A nanobody against a Rotaria kinesin light chain

The starting design was a 113-residue nanobody (VHH), modelled against a largely helical surface of kinesin light chain from Rotaria, possibly a single domain of that protein. All structures and outcomes here were computed, and none was measured in an experiment.

Target: MGDYSKALEFYEKSLKIKENALPSNHPSLANSYNNIGAVYNYMGDYSKALEFYEKSHKIYEKALPPNHPHLATSYNNIGQVYNNMGDYSKALEFYEKALSIWQKSLPPSHPHIQSVRNAIDNVRKKM

Starting nanobody: QVQLVESGGGLVQPGRSLRLSCAASGYTYSFLDMAWYRQAPGKQRELVASIESDGSTEYADSVKGRFTISRDNGKNTVYLQMNSLKPEDTAVYYCNVLFKLYWGQGTQVTVSS

In silico complex, binder last:
């Protein structure tokens, strides 16, 4: 791939413009933080990935009801980073938060529920 | 590593419709920026439509009102509904995840009588 720096350059430039133009709790900032977190996660810079995913999560927490499915997605993203880091206790904690929310808001057969259960099972096998 | 698989291209007559699909794997259940680009022979690859993680969309002027981008976050799939196709829509269509970072192999769309 080799284009991580171009993607980061684009997103960080976009983020600076948004930070100067928007309130600190604006959902568009959460979108930018999520994309930057994803790029860092795929680069293997897990410390930076967590920093940006947590910034994204804080905005969603303030903007959304406690059982909103986007909060579950945010928890799942953080869990994936901890799993990639080998911190399986933390990965499990965040995956279970995601599962709890999705069980309340989605049908039992929903692909999100099945996928996060598989992720939990896989983490437990590594513990 | 993100892997992208496009489908739905083909040969169609002007005025007809096609629906392109792009399934993304190698990441789980993130609301990432996704987009469709196209490249006609002898031209540069151009943005056709994009969808941000919050659902916000953007379209090239040449396709507004005819094409619709959408996503299924449960399947990490992005779609491009292409209505009222014209010969100038002929191109290889590429799926993109995160600004120009991950690309599919492309799917050919040919609009010809």
């Amino acid at each position: 791939m080799g284009d991580y720096s171009k993607a980061l350059e684009f997103y960080e430039k976009s983020l600076k413009i948004k930070e100067n133009a928007l309130p600190s709790n604006h959902p568009s900032l959460a979108n930018s933080y999520n994309n930057i977190g994803a790029v860092y996660n795929y680069m293997g810079d897990y410390s930076k990935a967590l920093e940006f995913y947590e910034k994204s999560h804080k905005i969603y927490e303030k903007a959304l009801p406690p059982n909103h499915p986007h909060l579950a997605t945010s928890y799942n993203n953080i869990g994936q980073v901890y799993n990639n880091m080998g911190d399986y206790s933390k990965a499990l904690e965040f995956y279970e938060k995601a599962l709890s929310i999705w069980q309340k808001s989605l049908p039992p057969s929903h692909p999100h529920i099945q996928s996060v259960r598989n992720a939990i099972d896989n983490v437990r096998k590594k513990m | 590593q993100v892997q992208l698989v496009e489908s739905g291209g083909g040969l169609v007559q002007p005025g007809r419709s096609l629906r392109l699909s792009c399934a993304a794997s190698g990441y789980t259940y993130s609301f990432l920026d996704m987009a469709w680009y196209r490249q006609a022979p002898g031209k540069q690859r151009e943005l056709v439509a994009s969808i941000e993680s919050d659902g916000s969309t953007e379209y090239a002027d040449s396709v507004k009102g005819r094409f619709t981008i959408s996503r299924d976050n449960g399947k990490n799939t992005v779609y491009l509904q292409m209505n009222s196709l014209k010969p100038e829509d002929t191109a290889v269509y590429y799926c993109n995840v995160l600004f120009k970072l991950y690309w599919g192999q492309g799917t050919q769309v040919t609009v010809s009588s």

Residues are numbered sequentially along each chain, not by an antibody scheme. In CDR1, the binder's T28 hydrogen-bonded to target Q80, F31 lay against target H70 and T73, and D33 hydrogen-bonded to target Y11 and N35. From CDR2, S53 reached target N31. In CDR3, L98, F99, L101 and Y102 covered a patch that included target Y4, F10, Y11, V39 and Y42. Each variant was made from the parent sequence, meaning the best design so far, and compared with it.

Variant 1. Y29→L + L32→S ranked far lower than the parent sequence. The variant could not be placed reliably on the target. In this CDR1 stretch, Y29 had only grazed target N77, while L32 had rested against target A38. Serine offers little to a nonpolar neighbor like alanine, which may have mattered, but the two mutations were not separated.

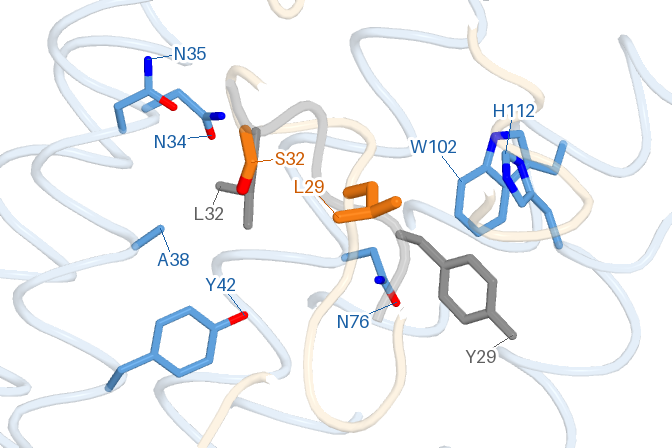
Y29→L + L32→S laid onto the parent's pose near target N34, A38 and Y42, with old side chains in gray, new ones in orange and target residues in blue. Only one of the repeated predictions is pictured each time, with dashes for its possible hydrogen bonds; the description keeps to bonds found in a majority of the models.

Variant 2. Y29→F + D33→N + S53→R underperformed badly in silico, with no dependable pose. The binder's D33 had hydrogen-bonded to target Y11 and N35, and S53 to target N31. Asparagine keeps the size of aspartate but swaps an acceptor for a donor, and arginine is far longer than serine. Either could plausibly have upset these short polar links.

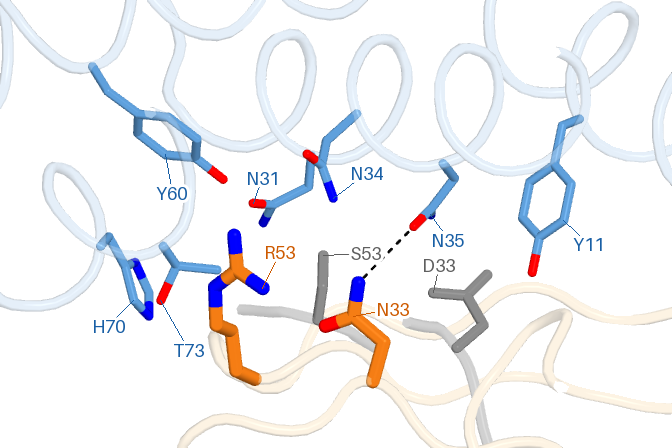
D33→N and S53→R with target Y11, N31, N34 and N35.

Variant 3. T28→V + F31→D ranked worse. The nanobody shifted to a different pose, in which neither new residue kept a consistent hold on the target. Valine lacks the hydroxyl that T28 had offered target Q80, and aspartate put a charge where a ring had covered target H70 and T73. The backbone hydrogen bond from position 31 to target N34 disappeared too.

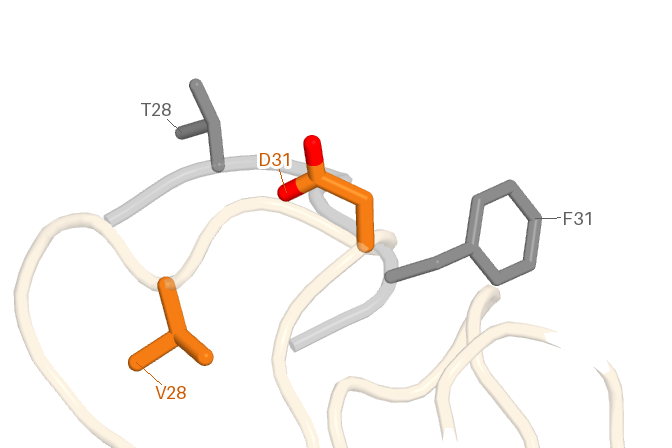
F31→D and T28→V, with the old binder laid onto the new pose and no target residue close enough to be drawn.

Variant 4. Y29→F + L98→G + F99→Y fell far below the parent in the ranking. Its placement was too uncertain to read new contacts. In CDR3, L98 had nestled among target Y11, N35, V39 and Y42, next to where F99 met target F10 and Y11. Glycine removes that filling and loosens the backbone, making it a reasonable suspect.

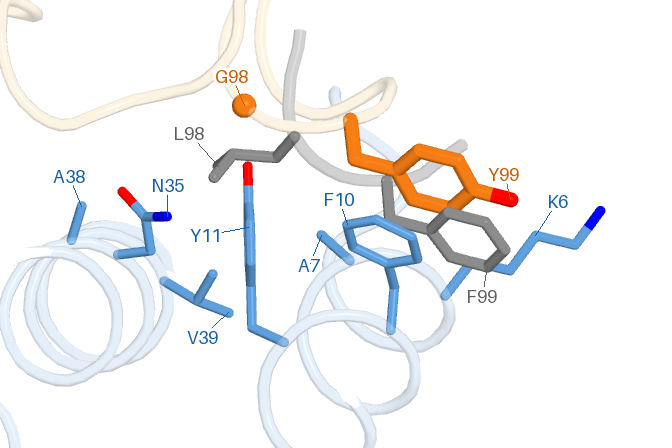
F99→Y and L98→G with target F10, Y11, N35 and V39.

Variant 5. S30→L + S53→D + L98→N ranked much worse, and the model settled on no convincing arrangement. The binder's S30 had only brushed target T73. Of the other mutations, one put a charge at the hydrogen bond to target N31, and the other put an amide beside target V39 and Y42, where burying a polar group was probably costly.

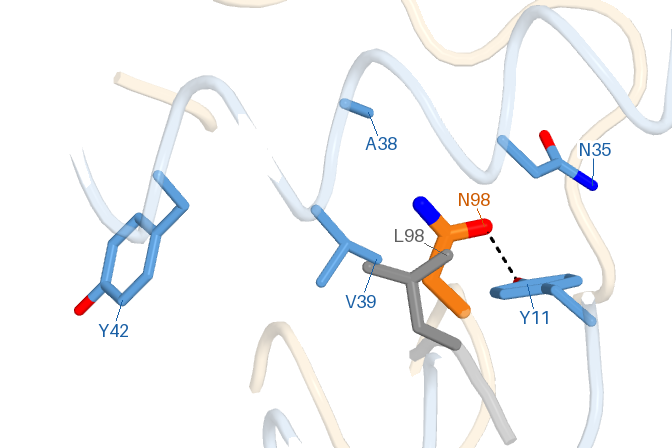
L98→N with target Y11, N35, A38, V39 and Y42.

Variant 6. Y29→F + L32→I + F99→Y underperformed by a wide margin. No trustworthy pose emerged, although all three substitutions were conservative. Isoleucine branches closer to the backbone than leucine and might have fitted differently beside target A38. Y29→F had also appeared in variants 2 and 4, but never alone, and the old contacts do not explain so large a drop.

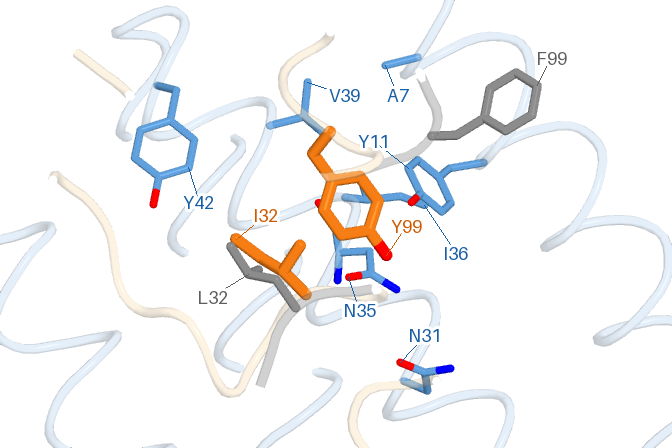
F99→Y and L32→I laid onto the parent's pose near target Y11, N35, V39 and Y42.

Variant 7. Y29→L + S30→T + F99→I ranked lower. The binder's L29 lost the faint contact with target N77, while T30 gained contact with target H70 and T73. I99 still met target F10 and Y11 and kept the backbone hydrogen bond to Y11. A branched side chain may match those two rings less well than an aromatic one, though the contacts alone do not account for the decline.

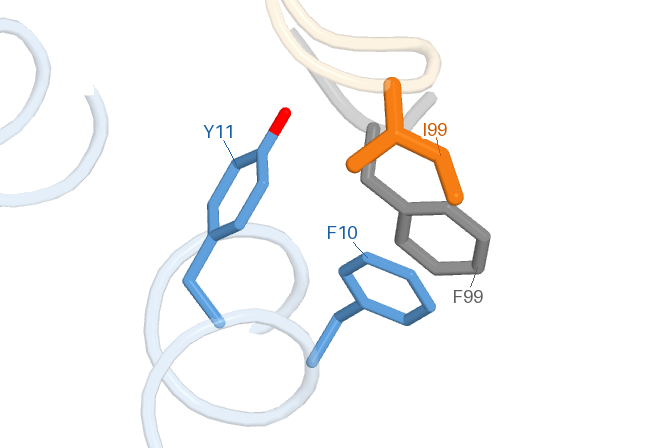
F99→I with target F10 and Y11.

Variant 8. D33→Y + E52→D ranked far worse and yielded no reliable pose. The binder's E52, in CDR2, had made no lasting contact, whereas D33 had engaged target Y11 and N35 closely. Replacing that compact carboxylate with a bulky ring therefore seems the likelier cause.

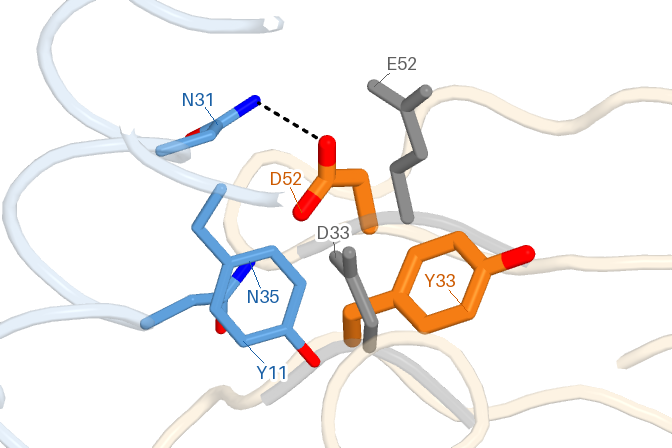
D33→Y and E52→D with target Y11, N31 and N35.

Variant 9. Y29→T + F31→S + L32→S underperformed heavily in silico, leaving the binding geometry unresolved. Three large CDR1 side chains became small and polar at once. This removed the groups that had covered target H70, T73 and A38, and may also have changed the shape of the loop.

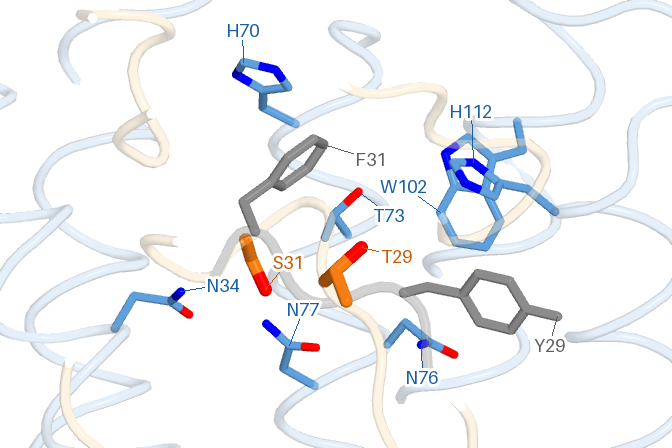
F31→S and Y29→T laid onto the parent's pose near target N34, H70, T73 and N77.

Variant 10. F99→Y + Y102→F ranked far higher and became the new parent sequence. The binder's Y99 kept its contacts with target F10 and Y11, including the backbone hydrogen bond. F102 stayed against target Y42 but gave up the hydrogen bond to target Y4, which was evidently dispensable here. Both rings were preserved, with one hydroxyl added and one removed, and the contacts do not explain the size of the gain. F99→Y had also been in variants 4 and 6, so their poor showing may have come from the accompanying mutations.

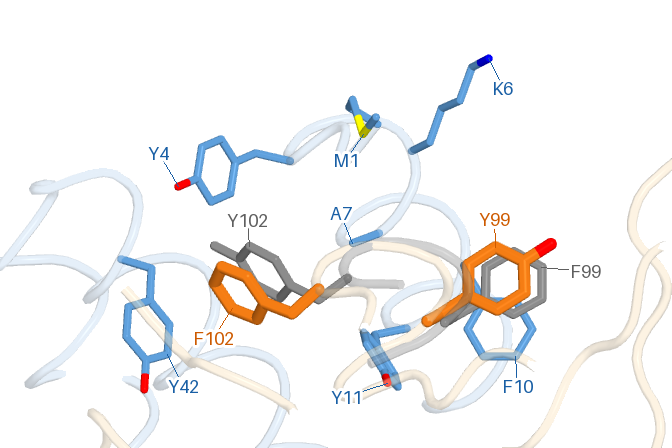
F99→Y and Y102→F with target Y4, F10, Y11 and Y42.

Variant 11. S30→L + Y99→A + L101→F ranked far below the new parent. The binder's L30 reached target T73 and H112. F101 added target D3, A7 and Y42 to the leucine's contacts with target G2, Y4 and V39, and formed a backbone hydrogen bond with D3. However, A99 lost the backbone hydrogen bond to target Y11, and binder Y29 lost touch with target H112. The extra contacts apparently could not offset these losses and the missing ring at position 99.

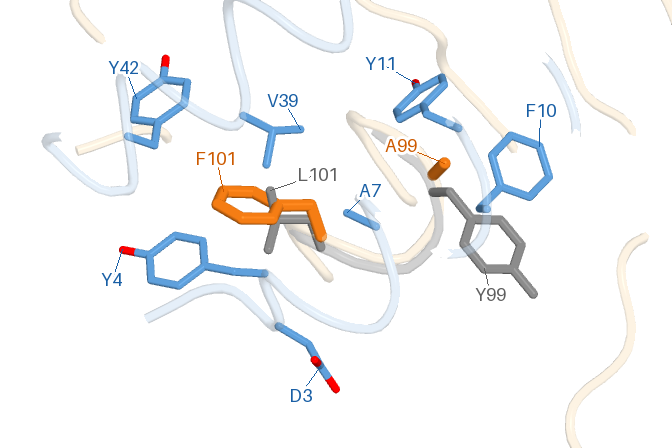
L101→F and Y99→A with target D3, Y4, F10, Y11 and Y42.

Variant 12. T28→H + F31→Q underperformed sharply, without a credible pose. In the parent, T28 hydrogen-bonded to target Q80 and F31 lay against target Y60, H70 and T73. Histidine is much bulkier than threonine, and glutamine is a polar substitute for a hydrophobic ring. As in variant 3, both positions changed together, so their effects could not be separated.

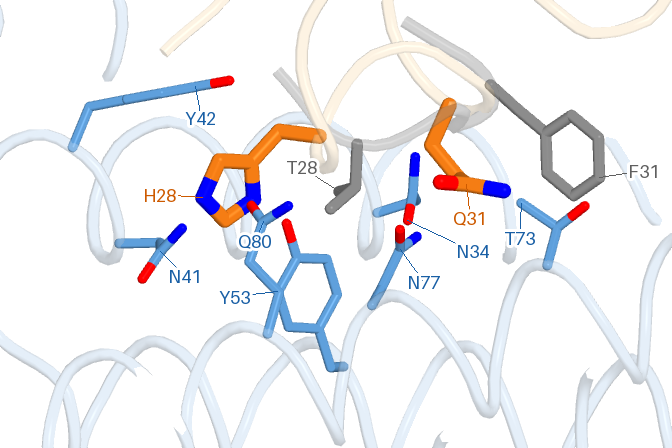
F31→Q and T28→H laid onto the parent's pose near target N34, T73, N77 and Q80.

Variant 13. F31→S + L98→A ranked much lower, and its position on the target was uncertain. These mutations shrank hydrophobic side chains in both main loops, one facing target Y60, H70 and T73 and the other facing target Y11, V39 and Y42. Too little bulk probably remained to fill either site.

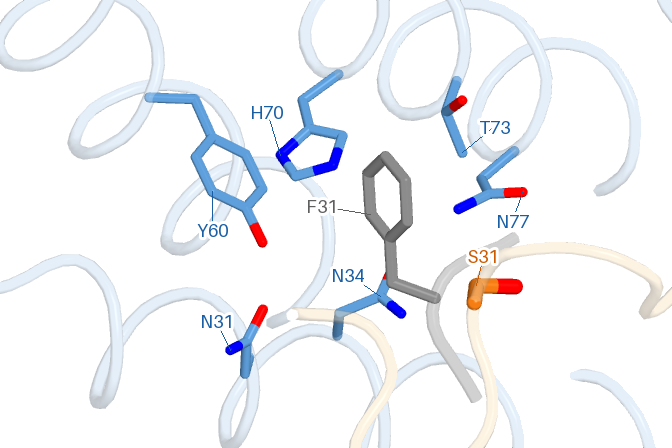
F31→S with target N34, Y60, H70 and T73.

Variant 14. D54→L + Y99→D ranked far worse. In CDR2, L54 traded a glancing contact with target S28 for contacts with target P27 and H70. D99 kept the backbone hydrogen bond to target Y11 but set a charge against target F10 and Y11. Meanwhile, binder L101 gained contact with target A7, and binder D33 lost its hydrogen bond and packing with target Y11. A carboxylate may have been a poor neighbor for both the rings and D33.

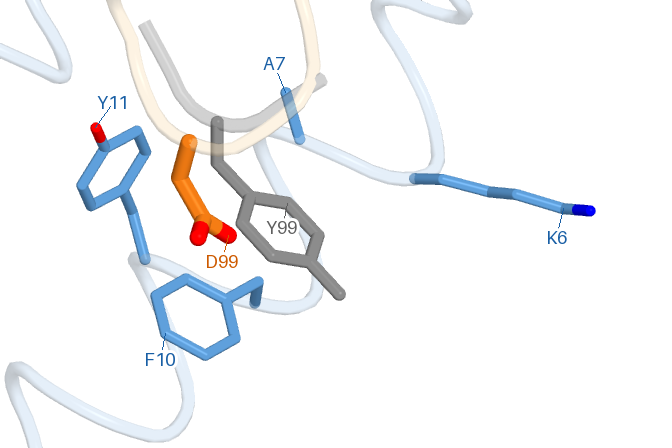
Y99→D with target K6, A7, F10 and Y11.

Variant 15. Y29→N + F31→L + L98→I outperformed the parent in silico and was carried forward. Where Y29 had leaned on target H112, N29 hydrogen-bonded to target N34 and N77. L31 kept the phenylalanine's contacts and also fitted against target N34. Nearby, binder T28 and S30 gained hydrogen bonds to target N76 and T73, respectively. I98 held target Y11 and Y42 but let go of target N35 and V39, and binder L101 also lost V39. A closer polar match between CDR1 and this asparagine-rich surface is a plausible explanation, though no single mutation can take the credit.

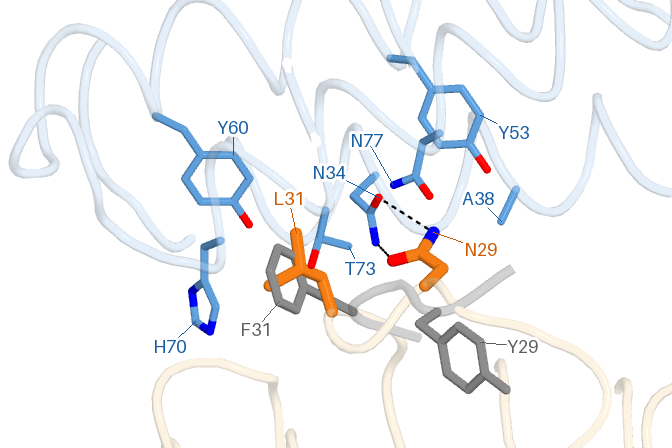
F31→L and Y29→N with target N34, Y60, H70, T73 and N77.

Variant 16. T28→N + S53→T + Y99→M ranked far lower than the updated parent. The binder's N28 touched target H112 in place of the hydrogen bonds to target N76 and Q80. T53 only skimmed target N31 and H70, and the hydrogen bonds from binder positions 53 and 33 to N31 were lost, along with E52's packing there. M99 preserved the tyrosine's contacts without its ring. The thinner polar network probably contributed to the drop.

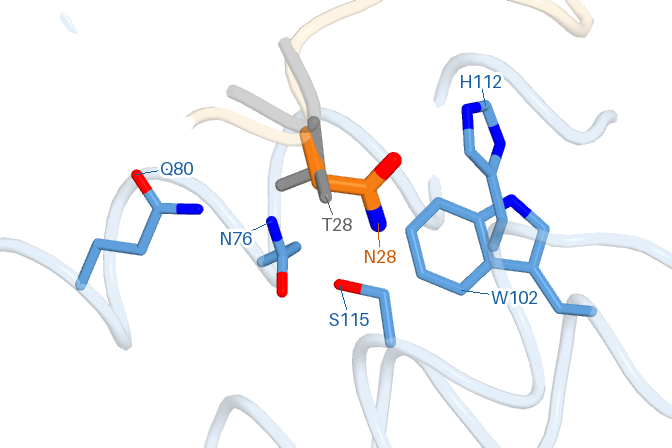
T28→N with target N76, Q80, H112 and S115.

The best design was variant 15, carrying Y29→N + F31→L + L98→I + F99→Y + Y102→F. It ranked far higher than the start, and its interface was predicted with confidence.

Final nanobody: QVQLVESGGGLVQPGRSLRLSCAASGYTNSLLDMAWYRQAPGKQRELVASIESDGSTEYADSVKGRFTISRDNGKNTVYLQMNSLKPEDTAVYYCNVIYKLFWGQGTQVTVSS

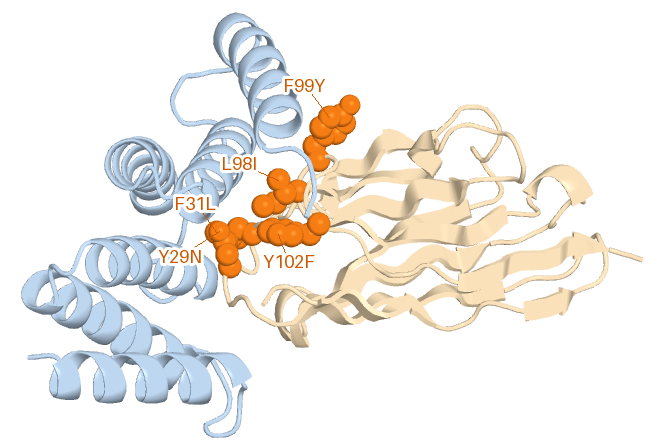
The whole final complex, with the target in pale blue, the binder in pale orange and side chains that differ from the start as orange spheres.

For this target, the predictions favor compact polar side chains along the asparagine-rich helices. In the final model, binder T28 hydrogen-bonded to target N76 and Q80, N29 to target N34 and N77, and S30 to target T73. Binder D33 linked target Y11, N31 and N35, while S53 and E52 also engaged N31, and E52 formed a salt bridge with target K18.

They also favor hydrophobic bulk beside the target's rings: leucine or phenylalanine at binder position 31 for target Y60 and H70, and isoleucine or leucine at 98 for target Y11 and Y42. An aromatic residue at 99 suited target F10 and Y11, with the best designs pairing Y99 with F102 against target Y42. Binder L32 and L101 completed the nonpolar contacts.

The changes to avoid, as far as the predictions go, are small or polar residues at binder positions 31 and 98, loss of the ring at 99, and replacement of T28, L32, D33 or S53, even with close relatives. Every variant carried several mutations, so these preferences are inferences from combinations, and actual binding remains untested.